The target is an HTH LytTR-type domain-containing protein from Erysipelotrichales, or possibly one domain of it.

Target sequence: MKIKNDTKSLSIGIEFDSFDEKDKVLASIQNMNTKIPCYKREKKYLLNIDSIYYIDLIDKNTFIFTKDDCFESPLWLYQIEELLNEDFIRASKSTLFNMQHIKSLKADIGSRVIVYLDNGDQILVSRKYAKEFKKRLGGV

Its binding site consists mostly of strands and loops, with hydrophobic patches among acidic and basic side chains. The binder is a helical minibinder of 88 residues.

Starting binder sequence: MSEEELSEELKEKFRKIYFADPEELIEALEKLFSEDEEEKEEKIDILLFVIRLIRHKYPEIKSPEEYSEVLFEYFDRVYKQSKEAVNQ

A model of the two together, with the target as the first chain:
Amino acid sequence: MKIKNDTKSLSIGIEFDSFDEKDKVLASIQNMNTKIPCYKREKKYLLNIDSIYYIDLIDKNTFIFTKDDCFESPLWLYQIEELLNEDFIRASKSTLFNMQHIKSLKADIGSRVIVYLDNGDQILVSRKYAKEFKKRLGGV
Amino acid sequence: MSEEELSEELKEKFRKIYFADPEELIEALEKLFSEDEEEKEEKIDILLFVIRLIRHKYPEIKSPEEYSEVLFEYFDRVYKQSKEAVNQ
């Protein structure tokens, strides 16, 4: 399901003083407009991907966690992944998390990594996924 | 051991999670399971999800006994469902 006003946002009303400024503004606008449909109880919401801390896929249901809240999404995981940006990385078969919200790390518990998010939540990056995660952090 | 005895053993372990140091939650969860690494990781992933879900659904839980019962109920349900989905 896709809930969206197609209101001509990128082709209208934005003028740029330089090419470099145009690229920065366009990237910012795209990040601000990326929304994921979800629901909590019976209310529908559109979540900015920057507000998402992690996503759990359990038993074919998608749960999206923000700083202090939890939502369900009607989208399949592959649909959500198409909307996410490069700040998201897989921690396990069932969990993706947003690296923007990392507070600290605790390395190498059985070749795994514990990620502490700035809201106090913890993510276990399993052995299979820890190599790519460390590579993304600059080889730590 | 009977299924009921294994269930009560796991609930006692889950009671300890109520008292766990929040900064060492995952280490505490690691100690609960002795399975091979792949199965243990699966159980920990499910348990982390259930712990987070309970925090949002049942913020009023104030006793380790109630916490353990709710945690077990959801963990058992989710874990069994994950095994049924694979076998279908």

Helix 3 of the binder supplies much of the interface, setting F49 against target I58, F63 and F65, R52 against target D56, and E37 and E41 against target R112. Helix 2 and the loop before it meet the target around I114, Y116 and Q122, while helix 4 reaches target I58 and D59.

All structures here are modeled, and their estimated effects on binding have not been checked by experiment. Each variant edits the binder and is compared with the baseline, the best design so far.

What does E37A+R55Y do to the starting design?

Result: It is predicted to diminish binding sharply, and the baseline stays. On helix 3, E37 forms salt bridges with target R112 and R127, and R55 forms one with target D121. Neither alanine nor tyrosine can supply those charges, and the variant has no reliable placement on the target. Lost charge pairing is a likely cause, though the two edits cannot be judged separately.

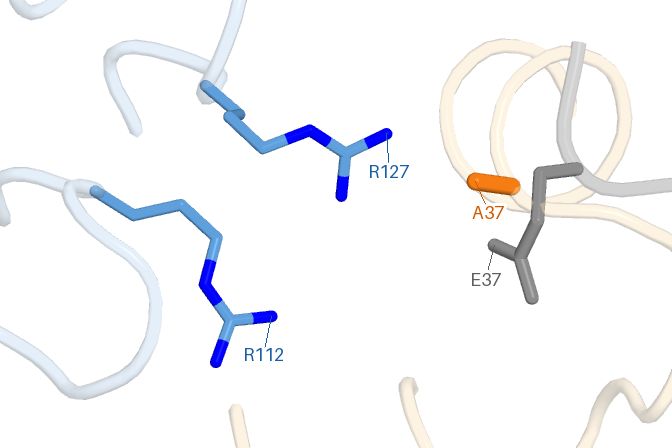
Binder edit E37A beside target R112 and R127, with the old side chain gray, the new one orange and target residues blue. Only one of the repeated predictions is pictured each time, with dashes for its possible hydrogen bonds; the text counts only contacts that most of the models share.

How does E23S+L25S fare?

Result: The pair is predicted to be damaging and is dropped. Loop residue E23 has a backbone hydrogen bond to target Y116, whereas S23 only brushes target Y116 and Q122. On helix 2, L25 grazes target Q122 and S25 hydrogen-bonds to it. That new bond apparently does not make up for what the larger side chains provide.

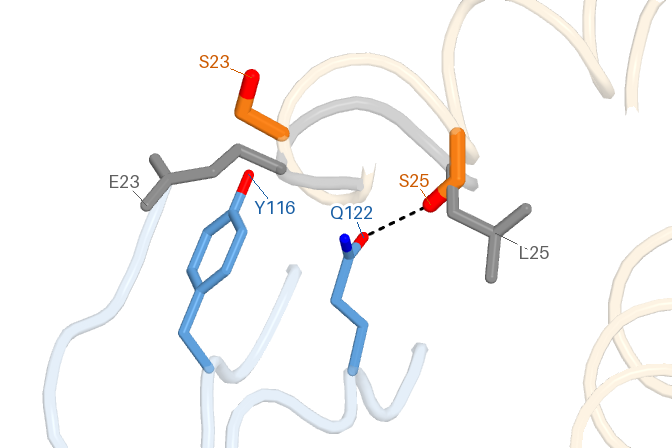
Binder edits E23S+L25S with target Y116 and Q122.

What follows from E38I+H56N, both on helix 3?

Result: This variant is predicted to be severely damaging, so neither edit is kept. In the baseline, E38 has no consistent partner, while H56 rests against target F65, D69 and C70. Asparagine may cover that patch poorly, or removing a negative charge may matter. The variant's binding position is too uncertain to tell.

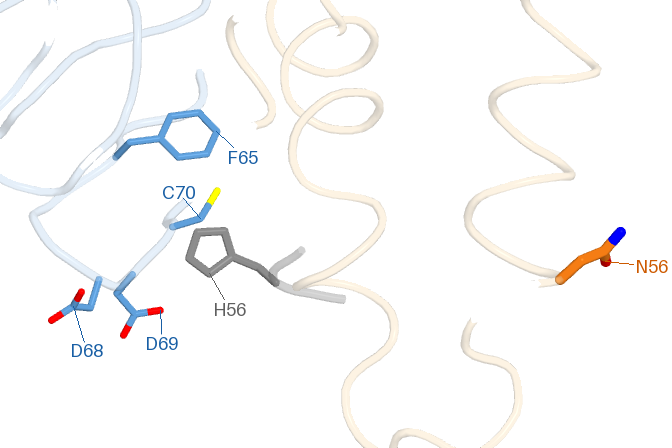
H56N laid onto the earlier design's pose, with target F65, D68, D69 and C70.

What happens with E23S+E37Y?

Result: A large drop in binding is predicted, and the baseline holds. The edits replace E23, whose backbone bonds to target Y116, and E37, which pairs with target R112 and R127. No dependable arrangement of the complex emerges. Both variants that remove E37 fare very badly, suggesting that its charge matters, although each includes a second edit.

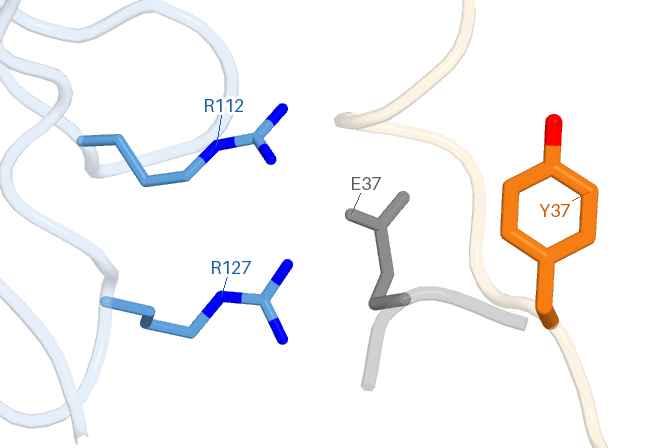
E37Y placed on the earlier design's pose, with target R112 and R127.

How does Q81S on helix 4 compare with the baseline?

Result: It is predicted to be tolerated, with about the same binding, and is not adopted. Q81 lies against target D59, and the shorter serine hydrogen-bonds to that same loop residue. One modest interaction seems to substitute for another.

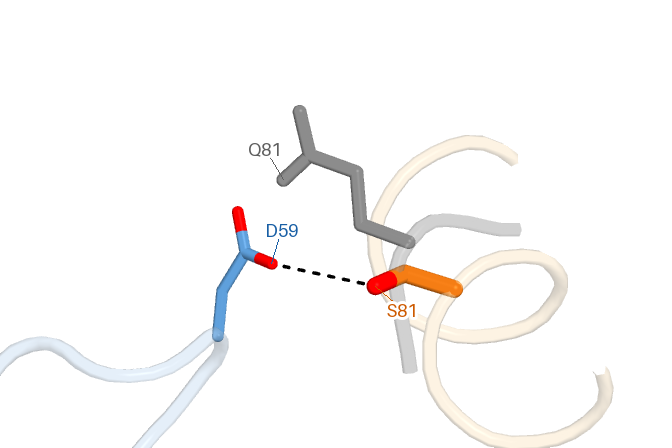
Binder edit Q81S beside target D59.

What is the effect of E30R+L48F?

Result: The edits are predicted to diminish binding and are set aside. E30 on helix 2 forms a salt bridge with target R112, so arginine would bring like charges together. L48 on helix 3 only skims target L124, and phenylalanine adds bulk there. Repulsion and crowding are both plausible, but the variant cannot be placed with confidence.

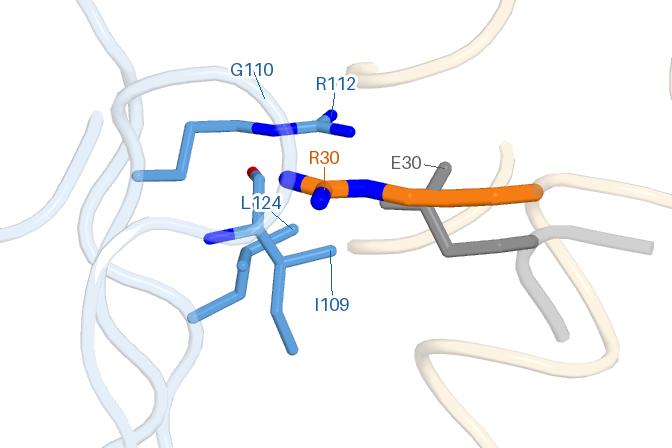
E30R overlaid on the earlier design's pose, with target I109, G110, R112 and L124.

Does V78I change predicted binding?

Result: Hardly; it is predicted to be tolerated, and the baseline keeps valine. Either side chain on helix 4 sits against target I58, so the extra carbon finds no new partner. Elsewhere, binder H56 gains packing on target D68 and a hydrogen bond to its backbone, while binder E37 stops packing against target R127.

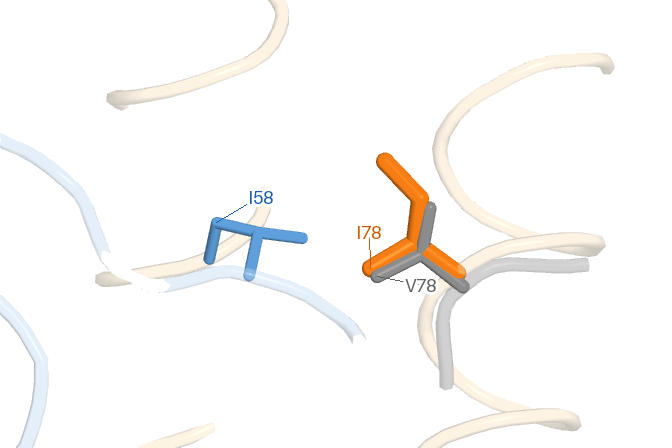
Binder edit V78I next to target I58.

What comes of P22S+H56L?

Result: Predicted binding is essentially unchanged, and neither edit is carried forward. In the loop, S22 keeps the backbone hydrogen bond that P22 makes to target Q122. L56 covers target F65, D69 and C70 as histidine does, and also reaches target D68. This suggests that position 56 can do its packing without a histidine ring.

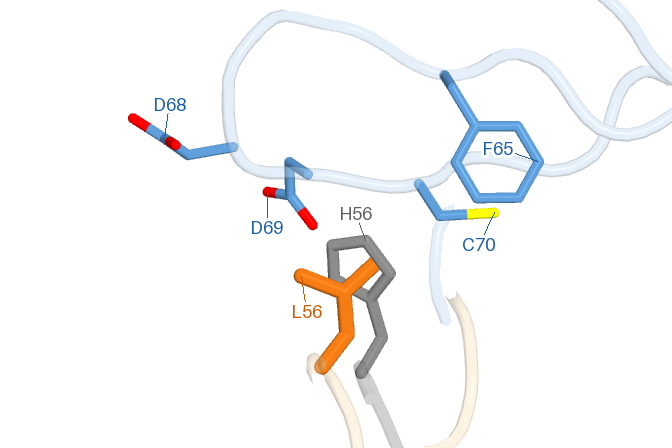
Binder edit H56L among target F65, D68, D69 and C70.

What does shortening a helix 2 side chain with E30D do?

Result: It is predicted to boost binding, and this variant becomes the baseline. Aspartate keeps glutamate's salt bridge with target R112. Farther away, binder H56 gains packing against target D68 and a hydrogen bond to its backbone. The shorter acid may let the binder settle differently, but V78I produces those same gains without benefit, so they do not fully explain the outcome.

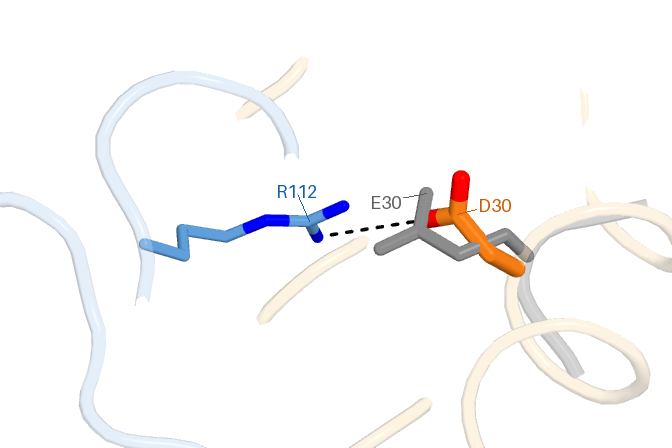
E30D beside target R112, with the old binder laid onto the new pose.

How does L53F+V78I perform on this baseline?

Result: The combination is predicted to be advantageous, and both edits join E30D. On helix 3, L53 has only glancing contact with target F65 and C70, whereas F53 packs against the aromatic target residue F63. I78 stays on target I58, and binder H56 loses its bond to the backbone of target D68. Since V78I alone is neutral in the starting design, the new ring is the likelier contributor, though it is not tested alone.

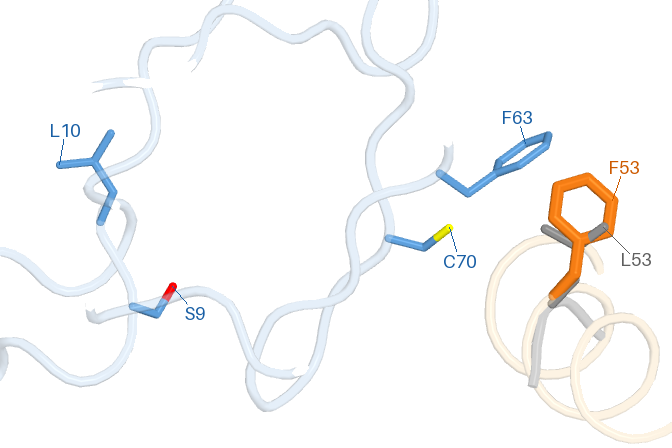
Binder edit L53F with target S9, L10, F63 and C70.

What happens when D45Q is made on helix 3?

Result: This edit is predicted to boost binding and enters the baseline. D45 hydrogen-bonds to target S92, while the longer, neutral glutamine bonds to the backbone of target L124. Binder L48 and R52 gain packing on target I123, and R52 also on target D121. In exchange, binder I26 loses its contacts with target Q122, and binder E41 its packing on target R112. An amide can both donate and accept hydrogen bonds, which may suit the backbone of this strand.

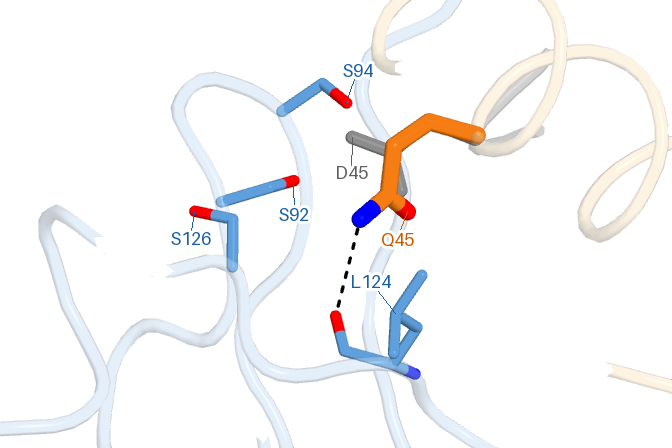
Binder edit D45Q with target S92, S94, L124 and S126.

How does L25I on helix 2 turn out?

Result: It is predicted to be damaging, so leucine stays. Both residues make only faint contact with target Q122, leaving the outcome unexplained by the interface. Isoleucine branches closer to the backbone and may fit this part of the binder's own fold less well.

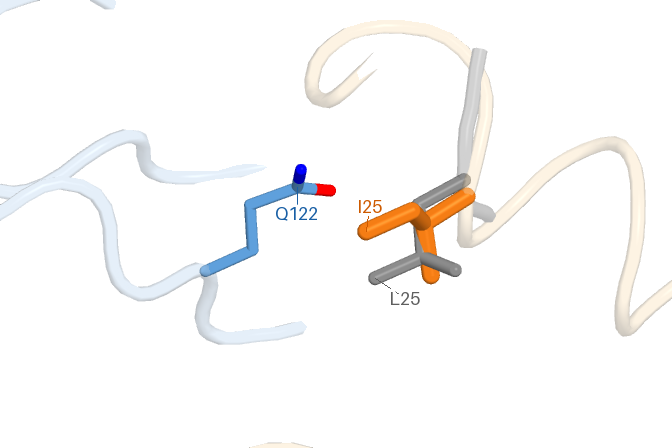
Binder edit L25I near target Q122.

What does Q81S do in the current baseline?

Result: Again it is predicted to be tolerated without a gain, and it is left out. Serine replaces glutamine's packing against target D59 with a hydrogen bond, while binder R52 loses its packing on target I123. The two neutral polar residues appear about equally suited to this position.

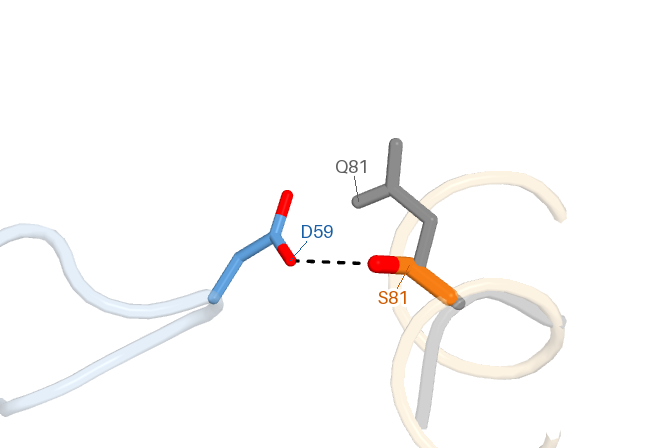
Close-up of binder edit Q81S and target D59.

What is the outcome of I26R+F49R?

Result: Together they are predicted to diminish binding, and the baseline is unchanged. I26 sits against target I114 and L124, and F49 against target D56, I58, F63 and F65. The variant adopts a different pose, in which R26 hydrogen-bonds to target Q122, and R49 forms a salt bridge with target D56 and a hydrogen bond to target S94. These polar links probably fail to replace the lost hydrophobic packing.

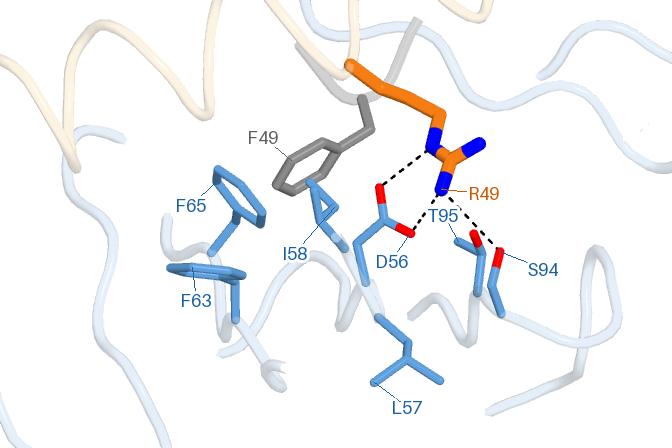
Binder edit F49R with target residues including D56, I58, F63, F65 and S94.

How does F49L+R52V affect the design?

Result: It is predicted to be highly damaging and is discarded. Beside the hydrophobic patch covered by F49, binder R52 forms a salt bridge with target D56, bonds to the backbone of target Q122, and lies against target Y54, D121 and I123. Valine has neither the reach nor the charge for this, and leucine offers less surface than phenylalanine. Shrinking both central residues may be why no convincing binding position is found.

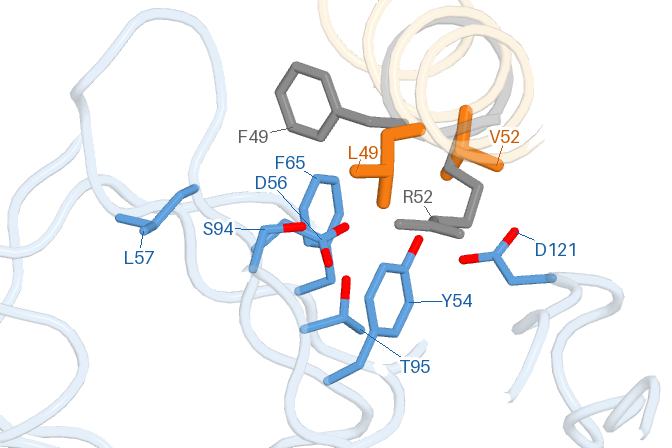
Binder edits F49L+R52V with target residues including Y54, D56, F65 and D121.

What difference does I26V make?

Result: Very little; it is predicted to be tolerated, and isoleucine remains. Valine keeps the contact with target I114 but gives up target L124, and binder L48 loses its packing on target I123. A slightly smaller hydrophobic residue appears adequate here.

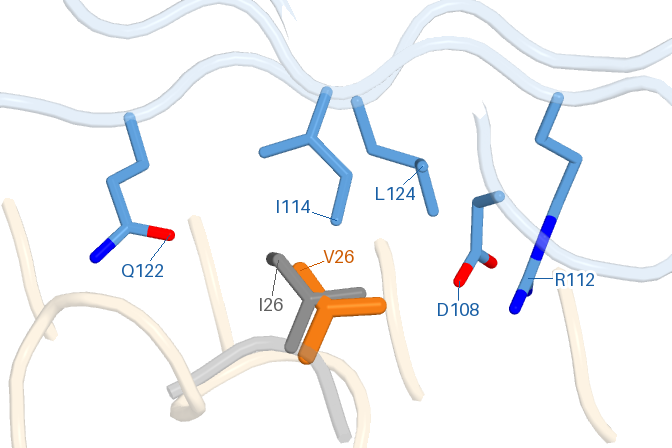
Binder edit I26V with target residues including I114, Q122 and L124.

What is predicted for D30W+Q81R?

Result: The pair is predicted to be advantageous and is carried forward. D30 forms a salt bridge with target R112 but also sits near the like charge of target D108. Tryptophan removes that potential repulsion and lies against target I109 and R112. R81 keeps glutamine's packing on target D59 and adds a salt bridge. Binder E23 and I26 gain backbone hydrogen bonds to target Q122, while helix 3 loses some packing on target I123 and C70. Either edit, or both, could account for the gain.

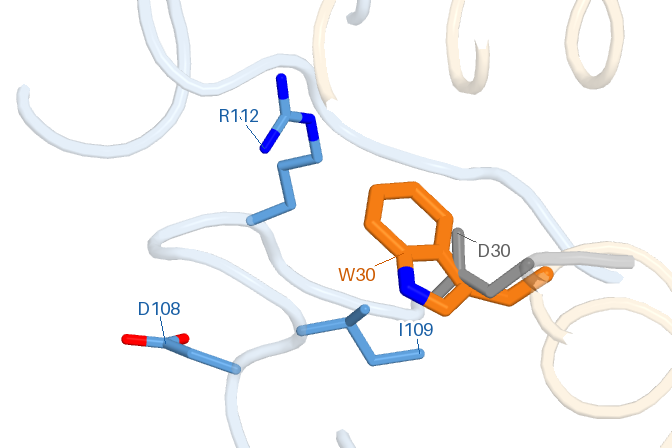
Binder edit D30W with target D108, I109 and R112.

How does E23L in the loop fare?

Result: It is predicted to diminish binding greatly, and glutamate is retained. E23 makes backbone hydrogen bonds to target Y116 and Q122, whereas leucine packs against target K106, I114 and Y116. Binder P22 and I26 also lose their backbone bonds to target Q122. Despite gains elsewhere, including a bond from binder R55 to the backbone of target N119, leucine's packing may draw the loop out of its hydrogen-bonding alignment.

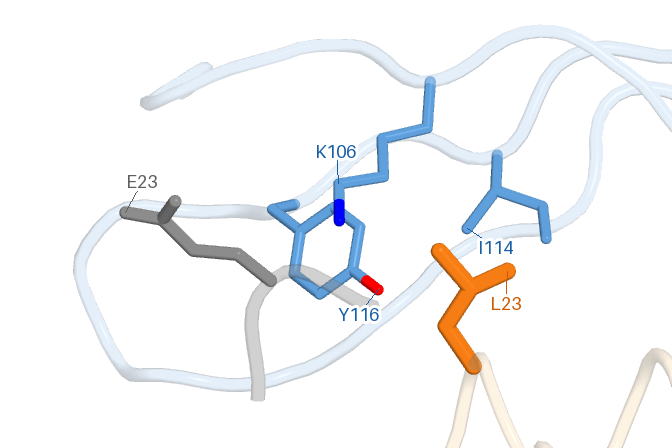
E23L with target K106, I114 and Y116, the old binder laid onto the new pose.

What do the helix 3 edits E41M+F53S do?

Result: They are predicted to be strongly damaging, and the baseline stands. E41 has a salt bridge to target R112 and a hydrogen bond to target S126, while methionine only packs against target L124 and S126. Serine gives up F53's contact with target F63 and scarcely reaches target F65. Binder E38 also loses the salt bridges it has in this baseline with target R112 and R127, and binder E23 its bond to target Q122. Lost charge pairing and lost aromatic packing may both contribute.

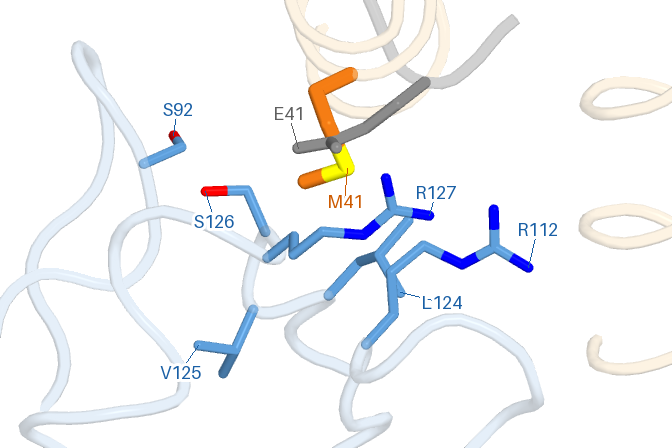
Binder edit E41M with target residues including R112, L124, S126 and R127.

The best design overall carries E30W+D45Q+L53F+V78I+Q81R relative to the start. It is predicted to bind far better than the starting design, and its interface is modeled with confidence.

Final binder sequence: MSEEELSEELKEKFRKIYFADPEELIEALWKLFSEDEEEKEEKIQILLFVIRFIRHKYPEIKSPEEYSEVLFEYFDRIYKRSKEAVNQ

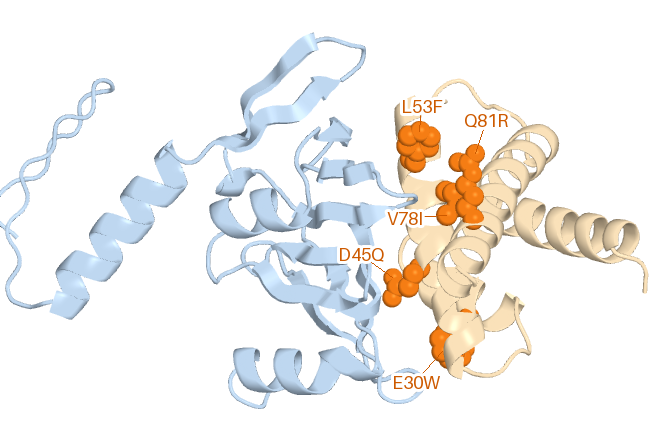
The whole final complex, with the target pale blue, the binder pale orange and side chains that differ from the start as orange spheres.

Against this target, the predictions favor a helix with a hydrophobic center flanked by matching charges. Aromatic residues at binder positions 49 and 53 cover the patch around target I58, F63 and F65. Histidine or leucine serves at binder position 56, and valine or isoleucine at 26 and 78. Binder arginines at 52, 55 and 81 meet target D56, D121 and D59, respectively. Binder glutamates at 37, 38 and 41 face the basic patch of target R112 and R127, and binder E27 pairs with target K106.

The predictions also favor glutamine at binder position 45, reaching the backbone of target L124, and backbone hydrogen bonds from binder positions 22, 23 and 26 to target Q122. At binder position 30, aspartate is preferred to glutamate, and tryptophan together with R81 does better still.

They disfavor leucine at binder position 23 and isoleucine at 25. On the less direct evidence of paired edits, they also argue against removing the binder's charges at 37, 41, 52 or 55, shrinking its aromatic residues at 49 or 53, or placing arginine at 26, 30 or 49.